Side-chain swaps in a minibinder for a DUF3168 protein

The target is a DUF3168 domain-containing protein from Gammaproteobacteria.

Target sequence: MSSPRESLRAAVGACLQRISRAGGYQTDAGNSLTLEPGQVDEDATAVLTVLVAKQQRASESALTRTHRLTTLVIVAKVPAPLDTAQSQLDALVSDIELAMADQQFRYPHGIQFPQYVSMEPVKPEAGMSWIGALLTYQTHIPIT

Starting binder sequence: MSSEEELIRRKREELERELEEYLEENADELDDEEGEEALFAFLDQLDDKLQIYILAVKFFSSDQ

All structures and outcomes here are computed predictions, and none has been measured in an experiment.

Do tyrosine in place of Arg10, tyrosine in place of Phe60 and valine in place of Ser62 tend to improve or spoil binding? In the starting binder, our first reference, Arg10 on the first helix pairs with target Glu125, Phe60 on the second sits among target Val75, Val122, Trp130 and Leu134, and Ser62 in the tail grazes target Pro37. The swaps are predicted to spoil it. No reliable pose emerges, perhaps because a salt bridge goes and a hydroxyl enters a greasy patch.

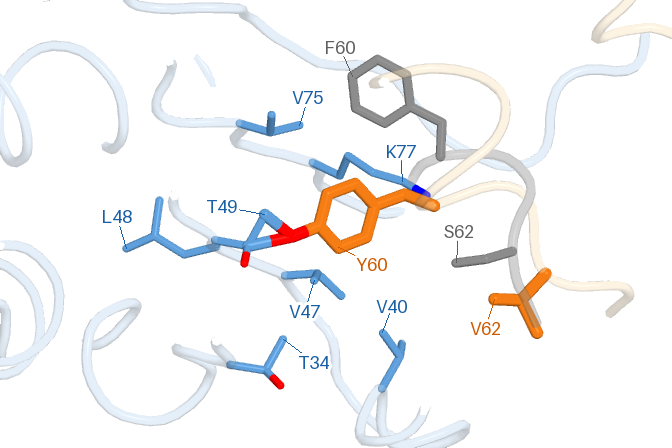
Binder Tyr60 and Val62 with target Val47, Val75 and Lys77, with old side chains gray, new ones orange and target residues blue. The close-ups each come from a single predicted structure, whose polar contacts are dashed; a bond that most other predictions lack is treated as absent in the text.

If we introduce alanine in place of Leu55, histidine in place of Phe59 and alanine in place of Phe60, should the binder improve? Its Leu55 rests on target Leu51, and Phe59 on target Pro37, Thr49, Val75 and Lys77. No meaningful change is expected, so the reference stays. Ala55 hardly reaches Leu51, but His59 does, and Ala60 touches target Trp130 while hydrogen-bonding to the backbone side of its contact with Lys77. A ring at 60 appears dispensable.

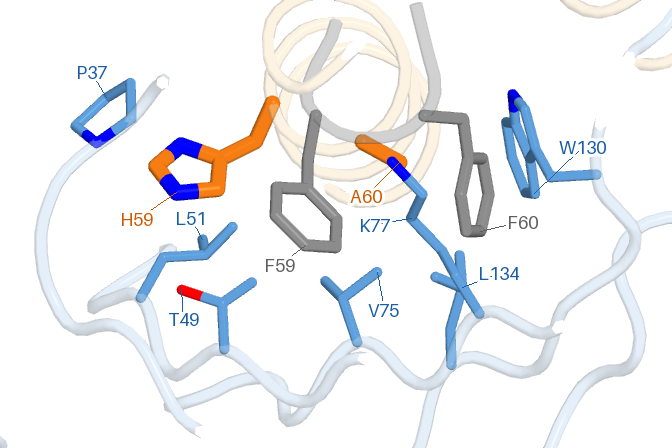
Binder Ala60 and His59 with target Thr49, Leu51, Lys77 and Trp130.

What would you expect from methionine in place of Arg10 and tyrosine in place of Phe60, the binder's partners for target Glu125 and the Val75 patch? Expect weaker binding, with no trustworthy pose. Methionine has length but no charge, though the tyrosine could equally be responsible.

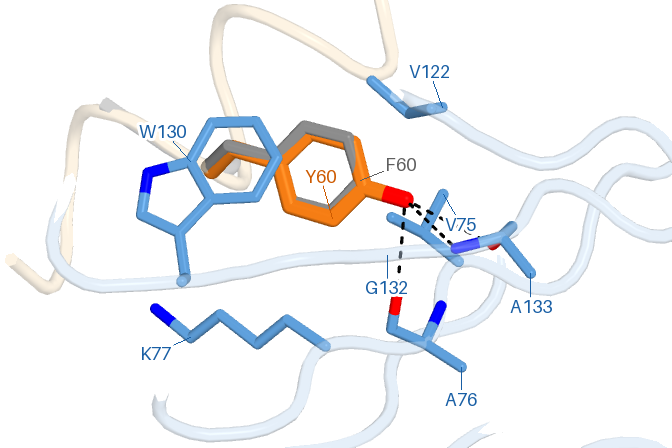
Binder Tyr60 with target Val75, Val122 and Trp130.

Do isoleucine in place of Leu7, histidine in place of Ala56 and lysine in place of Phe60 weaken or strengthen the grip? Binder Leu7, on the first helix, lies against target Pro124 and Trp130, while Ala56, a turn before Phe60, meets target Val75 and Leu134. They weaken the predicted grip, leaving the pose uncertain. Polar groups at 56 and 60 plausibly suit this nonpolar surface poorly.

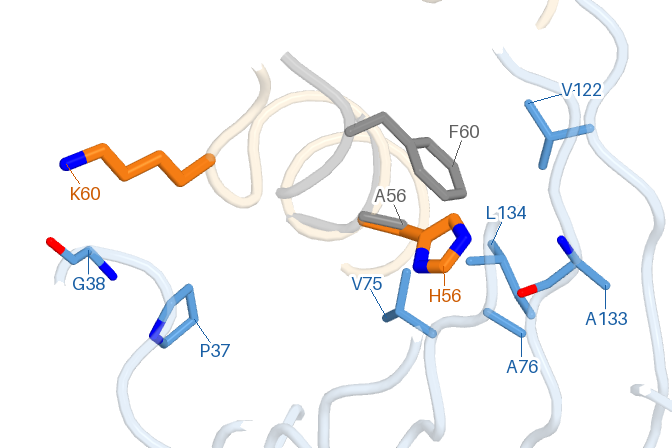
Binder Lys60 and His56, laid onto the earlier pose, with target Val75, Val122 and Leu134.

Is a mutant with methionine in place of Ser3, histidine in place of Arg10 and tyrosine in place of Phe60 an upgrade? Binder Ser3 touches target Met128, near where Arg10 meets Glu125. No, it is a predicted downgrade, without a dependable pose. Tyr60 has always come with the loss of Arg10, so their effects cannot be separated.

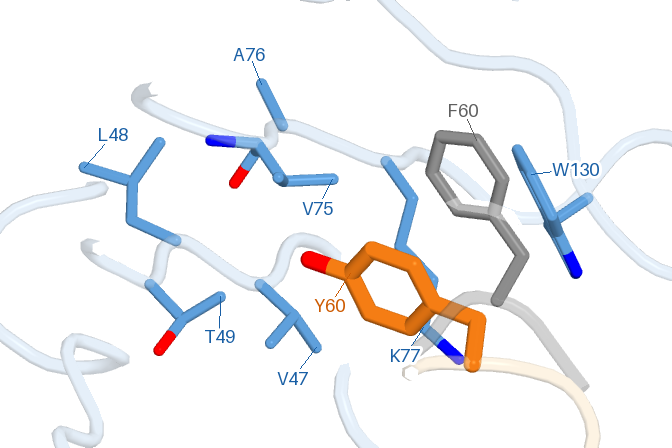
Binder Tyr60 with target Val47, Val75 and Trp130.

Do phenylalanine in place of Leu7, isoleucine in place of Arg10 and isoleucine in place of Lys11 help or harm binding? These binder residues contact target Trp130, Glu125 and Glu120, respectively. The prediction is harm, and the pose is unresolved. Losing both positive charges probably leaves the target's glutamates without partners.

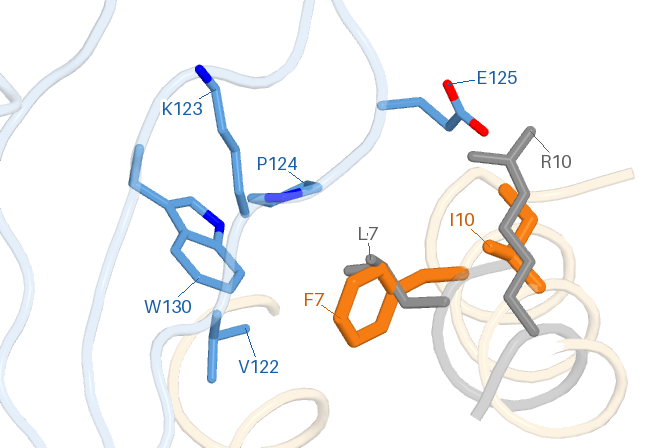
Binder Phe7 and Ile10 with target Pro124, Glu125 and Trp130.

Should we expect improvement from threonine in place of Ile52, methionine in place of Phe60 and asparagine in place of Gln64? Binder Ile52, on the second helix, lies on target Ala53 and Val73, Phe60 fills the Val75 patch, and terminal Gln64 brushes target Glu42 and Lys77. Yes, a large improvement is expected, and this mutant becomes the reference. Thr52 keeps its partners, and Asn64 makes only glancing contact. Met60 retains most of the ring's contacts and adds a backbone hydrogen bond with target Trp130, against which binder Ser61 now rests. Flexible methionine may fit better, although no swap is isolated.

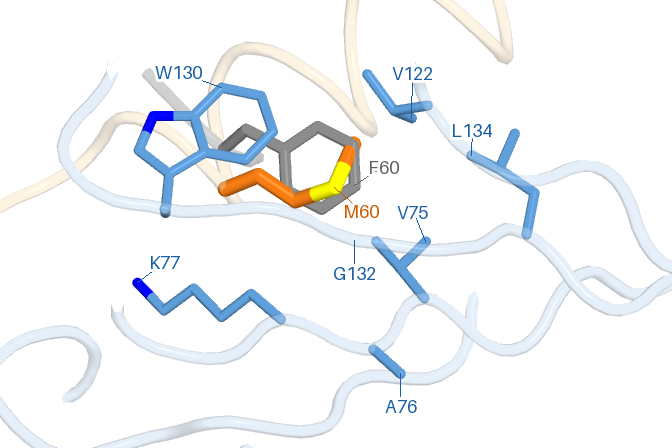
Binder Met60 with target Val75, Lys77, Val122 and Trp130.

What would histidine in place of Leu7, aspartate in place of Tyr53 and glycine in place of Ser62 do? Binder Leu7 now nestles against target Val122, Met128 and Trp130, Tyr53 skims target Glu120, and Ser62 makes a backbone hydrogen bond with target Lys77. Expect much weaker binding. No convincing pose forms; histidine may be too polar for leucine's site, and Asp53 could repel Glu120.

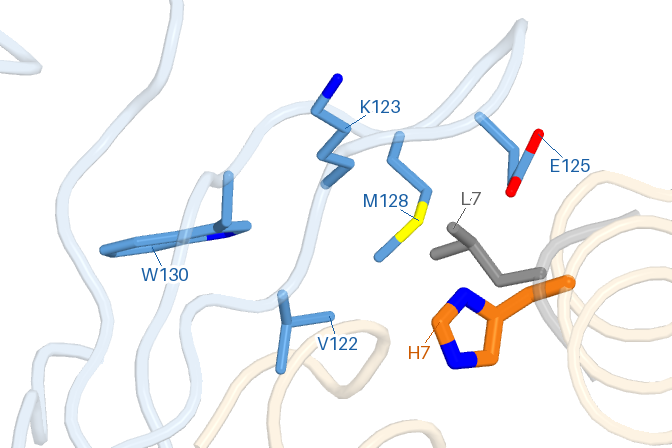
Binder His7 with target Val122, Met128 and Trp130.

Is the grip loosened or tightened by leucine in place of Arg10, proline in place of Ala56 and serine in place of Asn64? The outgoing binder residues pair with target Glu125, rest on Val75 and Leu134, and graze Ala44, respectively. The modelled grip is greatly loosened. Leu10 finds no lasting partner, Ser64 brushes target Glu42, and Pro56 trades Val75 for target Leu51 and Val73. Besides the lost salt bridge, proline probably strains the helix.

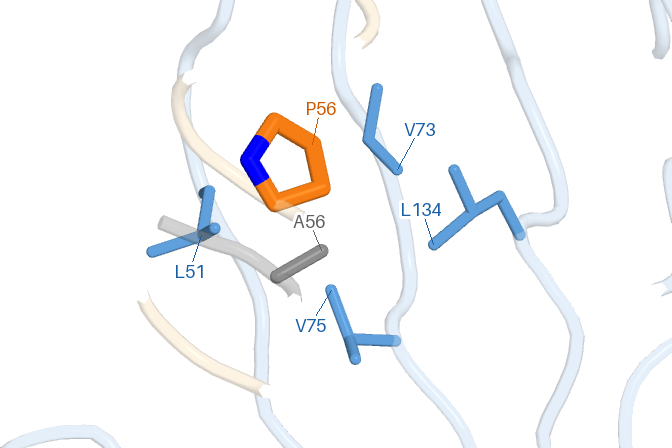
Binder Pro56 with target Leu51, Val73, Val75 and Leu134.

Would histidine in place of Tyr53, leucine in place of Ala56 and leucine in place of Asp63 be an upgrade? Binder Ala56 sits against target Val75 and Leu134, while Tyr53 only skims target Val122 and Asp63 target Lys77. No, a steep downgrade is predicted, with no credible pose. Leucine may be too bulky where alanine already reaches the target.

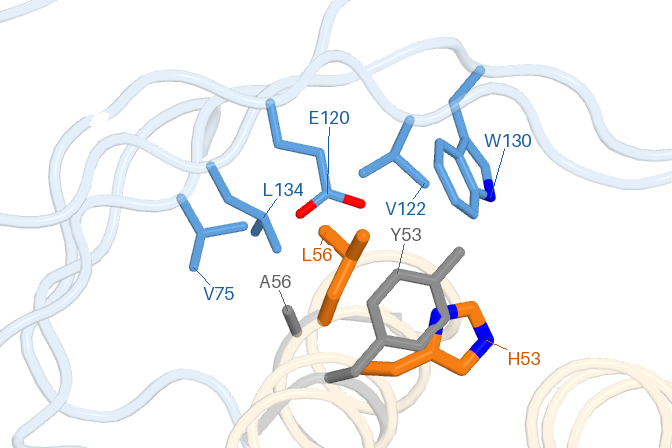
Binder Leu56 and His53 with target Val75, Glu120 and Leu134.

Do glutamine in place of Glu6, isoleucine in place of Arg10 and phenylalanine in place of Asn64 improve or spoil binding? Binder Glu6 sits near the like charge of target Glu125, Arg10's partner, and Asn64 grazes target Ala44. They are predicted to spoil it badly. Phe64 settles on target Val47 and Lys77, but Gln6 and Ile10 scarcely reach Glu125, and binder Phe59 loses its backbone bond with Lys77. Relieving the repulsion apparently cannot offset these losses.

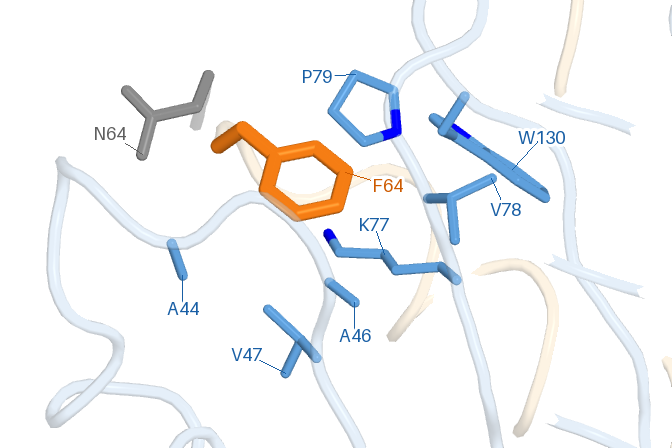
Binder Phe64 with target Ala44, Val47 and Lys77.

If we introduce aspartate in place of Gln45 and alanine in place of Ser61, should the binder improve? Both lie on its second helix, Gln45 just reaching target Lys54 and Ser61 resting on target Trp130. Yes, improvement is expected, and both swaps enter the reference. Asp45 forms a salt bridge with Lys54, while Ala61 keeps the tryptophan contact. The charge pair and alanine's preference for helices could each contribute.

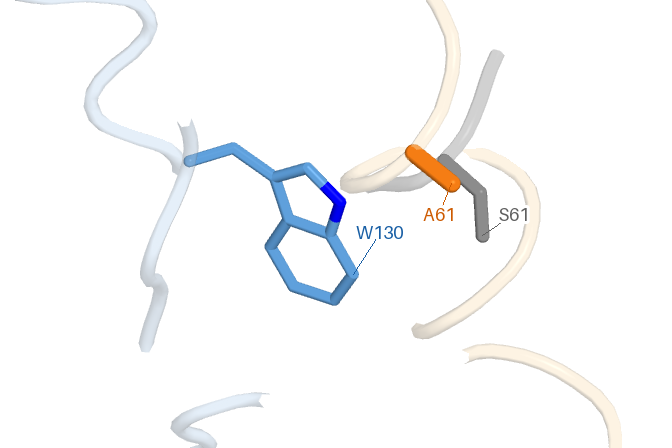
Binder Ala61 with target Trp130.

What would you expect from phenylalanine in place of Leu7, glutamine in place of Arg10 and histidine in place of Tyr53? Binder Leu7 and Tyr53 both touch target Val122, and Arg10 pairs with target Glu125. Expect far weaker binding. Phe7 keeps leucine's contacts and adds target Lys123, but His53 pulls away from Val122. Gln10 hydrogen-bonds to Glu125, probably a poor substitute for a charge pair.

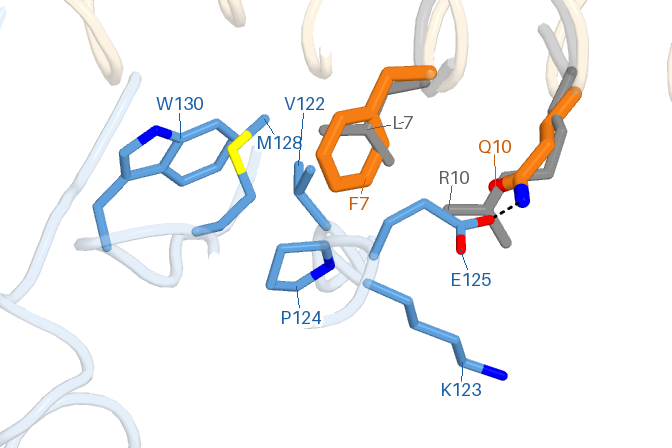
Binder Phe7 and Gln10 with target Val122, Glu125 and Trp130.

Do arginine in place of Lys11, glutamate in place of Ser62 and phenylalanine in place of Asp63 weaken or strengthen the grip? Binder Lys11 pairs with target Glu120, Ser62 has its backbone bond with target Lys77, and Asp63 grazes target Ala44. They sharply weaken the computed grip. Arg11 keeps the pairing, Glu62 moves to target Pro37, and Phe63 spreads over target Pro37, Val40 and Val47. Binder Asp45 loses its salt bridge, so the bulkier tail may shift the whole binder.

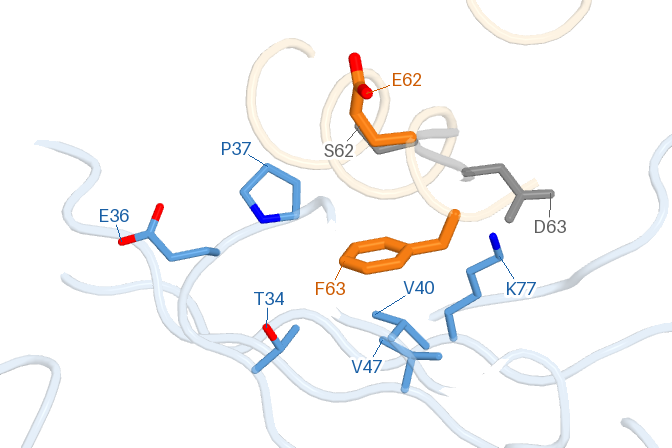
Binder Phe63 and Glu62, with the old binder laid onto the new pose, beside target Pro37, Val40 and Lys77.

Is glutamine in place of Asp48, with arginine in place of Phe59 and tyrosine in place of Ala61, an upgrade? Binder Asp48 pairs with target Lys54, Phe59 covers target Ala46 through Thr49 plus Val75 and Lys77, and Ala61 touches target Trp130. No, it is a large predicted downgrade. Gln48 still touches Lys54 and Tyr61 adds target Met128, but Arg59, though hydrogen-bonded to Thr49, leaves much of the ring's site. Binder Arg10 and Asp45 also lose their salt bridges, suggesting a disturbed fit.

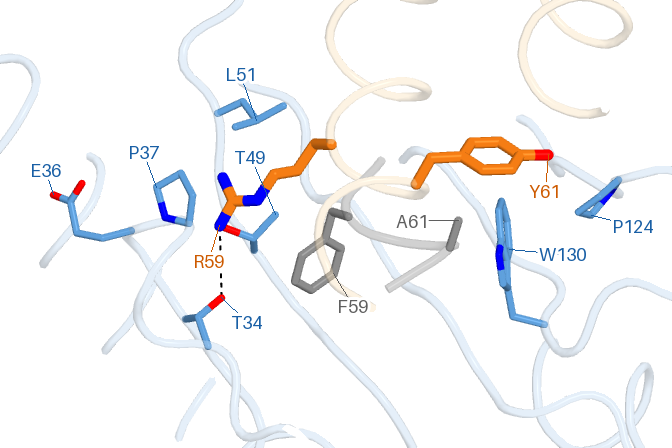
Binder Arg59 and Tyr61 with target Pro37, Thr49 and Trp130.

Do methionine in place of Leu7, glutamate in place of Arg10 and glycine in place of Asp45 help or harm binding? The original binder residues contact target Val122, Pro124 and Trp130, pair with Glu125, and pair with Lys54, respectively. Severe harm is predicted. Met7 loses Val122, Gly45 hardly meets Lys54, and Glu10 faces a like charge. Losing both salt bridges and adding repulsion is the likely explanation.

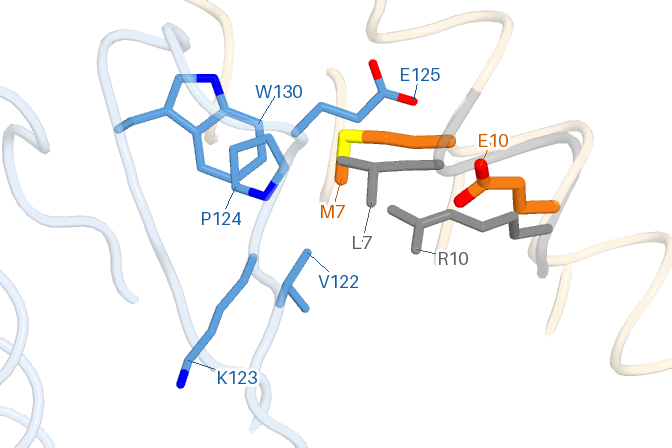
Binder Met7 and Glu10 with target Val122, Glu125 and Trp130.

Should we expect improvement from alanine in place of Ser3 and tyrosine in place of Phe59? Binder Ser3 touches target Met128, and Phe59 lies across target Val47, Leu48 and Lys77. No, expect a large decline. Ala3 keeps its contact, whereas Tyr59 is left with target Pro37, Thr49 and Val75, and binder Ala56 and Ala61 lose contacts too. The added hydroxyl may keep the ring from seating as before.

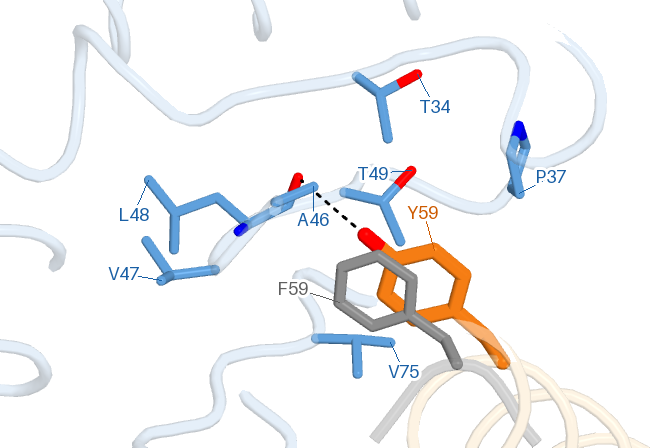
Binder Tyr59 with target Pro37, Thr49 and Val75.

What would valine in place of Ser3, glutamate in place of Asp45 and glycine in place of Ala56 do? The outgoing binder residues meet target Met128, Lys54, and Val75 with Leu134, respectively. Expect weaker binding. Val3 still touches Met128, but Glu45 holds no stable contact and Gly56 almost loses its partners. Side-chain length seems to matter at 45, and glycine may both leave a gap and loosen the helix.

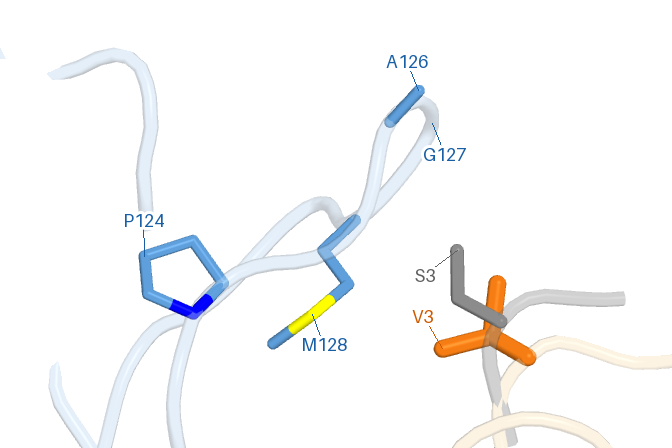
Binder Val3 with target Pro124, Gly127 and Met128.

Is the grip loosened or tightened by proline in place of Ser3, aspartate in place of Ala41 and alanine in place of Asp48? Binder Ser3 touches target Met128, Ala41 on the second helix has no regular partner, and Asp48 pairs with target Lys54. The modelled grip is tightened, making this mutant the reference. Pro3 adds target Gly127, Asp41 just reaches Lys54, and Ala48 touches that lysine without a salt bridge. Proline is often tolerated at a helix's start, and Asp45 may suffice for Lys54, but the contacts do not fully explain the gain.

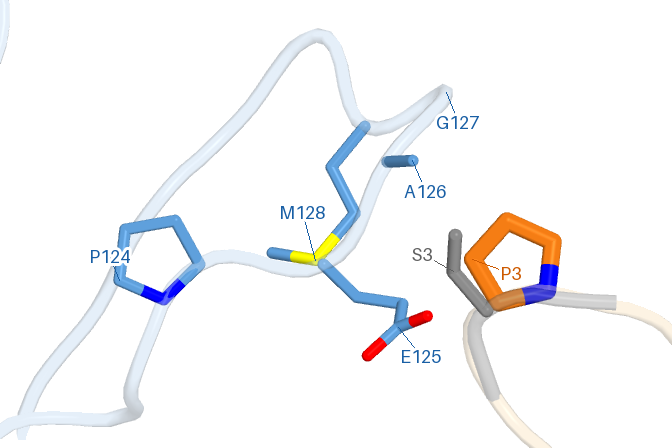
Binder Pro3 with target Gly127 and Met128.

That mutant is the best overall, with a confidently modelled interface and predicted binding far better than the start. It carries Pro3, Asp41, Asp45, Ala48, Thr52, Met60, Ala61 and Asn64.

Final binder sequence: MSPEEELIRRKREELERELEEYLEENADELDDEEGEEALFDFLDDLDAKLQTYILAVKFMASDN

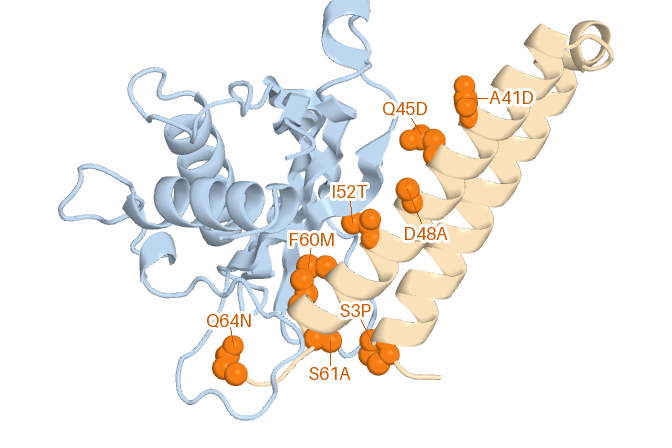
The final complex, with the target pale blue, the binder pale orange and side chains that differ from the start as orange spheres.

Because swaps came in groups, single-position advice remains an inference. On the binder's first helix, the predictions favor Pro3 beside target Met128, Leu7 against target Val122 and Trp130, and positive charges at 10 and 11 for target Glu125 and Glu120. On the second, they favor Asp45 for target Lys54, small residues at 48 and 61, and Thr52 on target Val73. The target's nonpolar strand surface around Val75 appears to want Ala56, Phe59 and flexible Met60, with a light tail hydrogen-bonding to target Lys77. They argue against replacing Arg10, changing the size of Ala56, putting tyrosine or arginine at 59, placing tyrosine or lysine at 60, and adding bulky hydrophobic groups to the tail.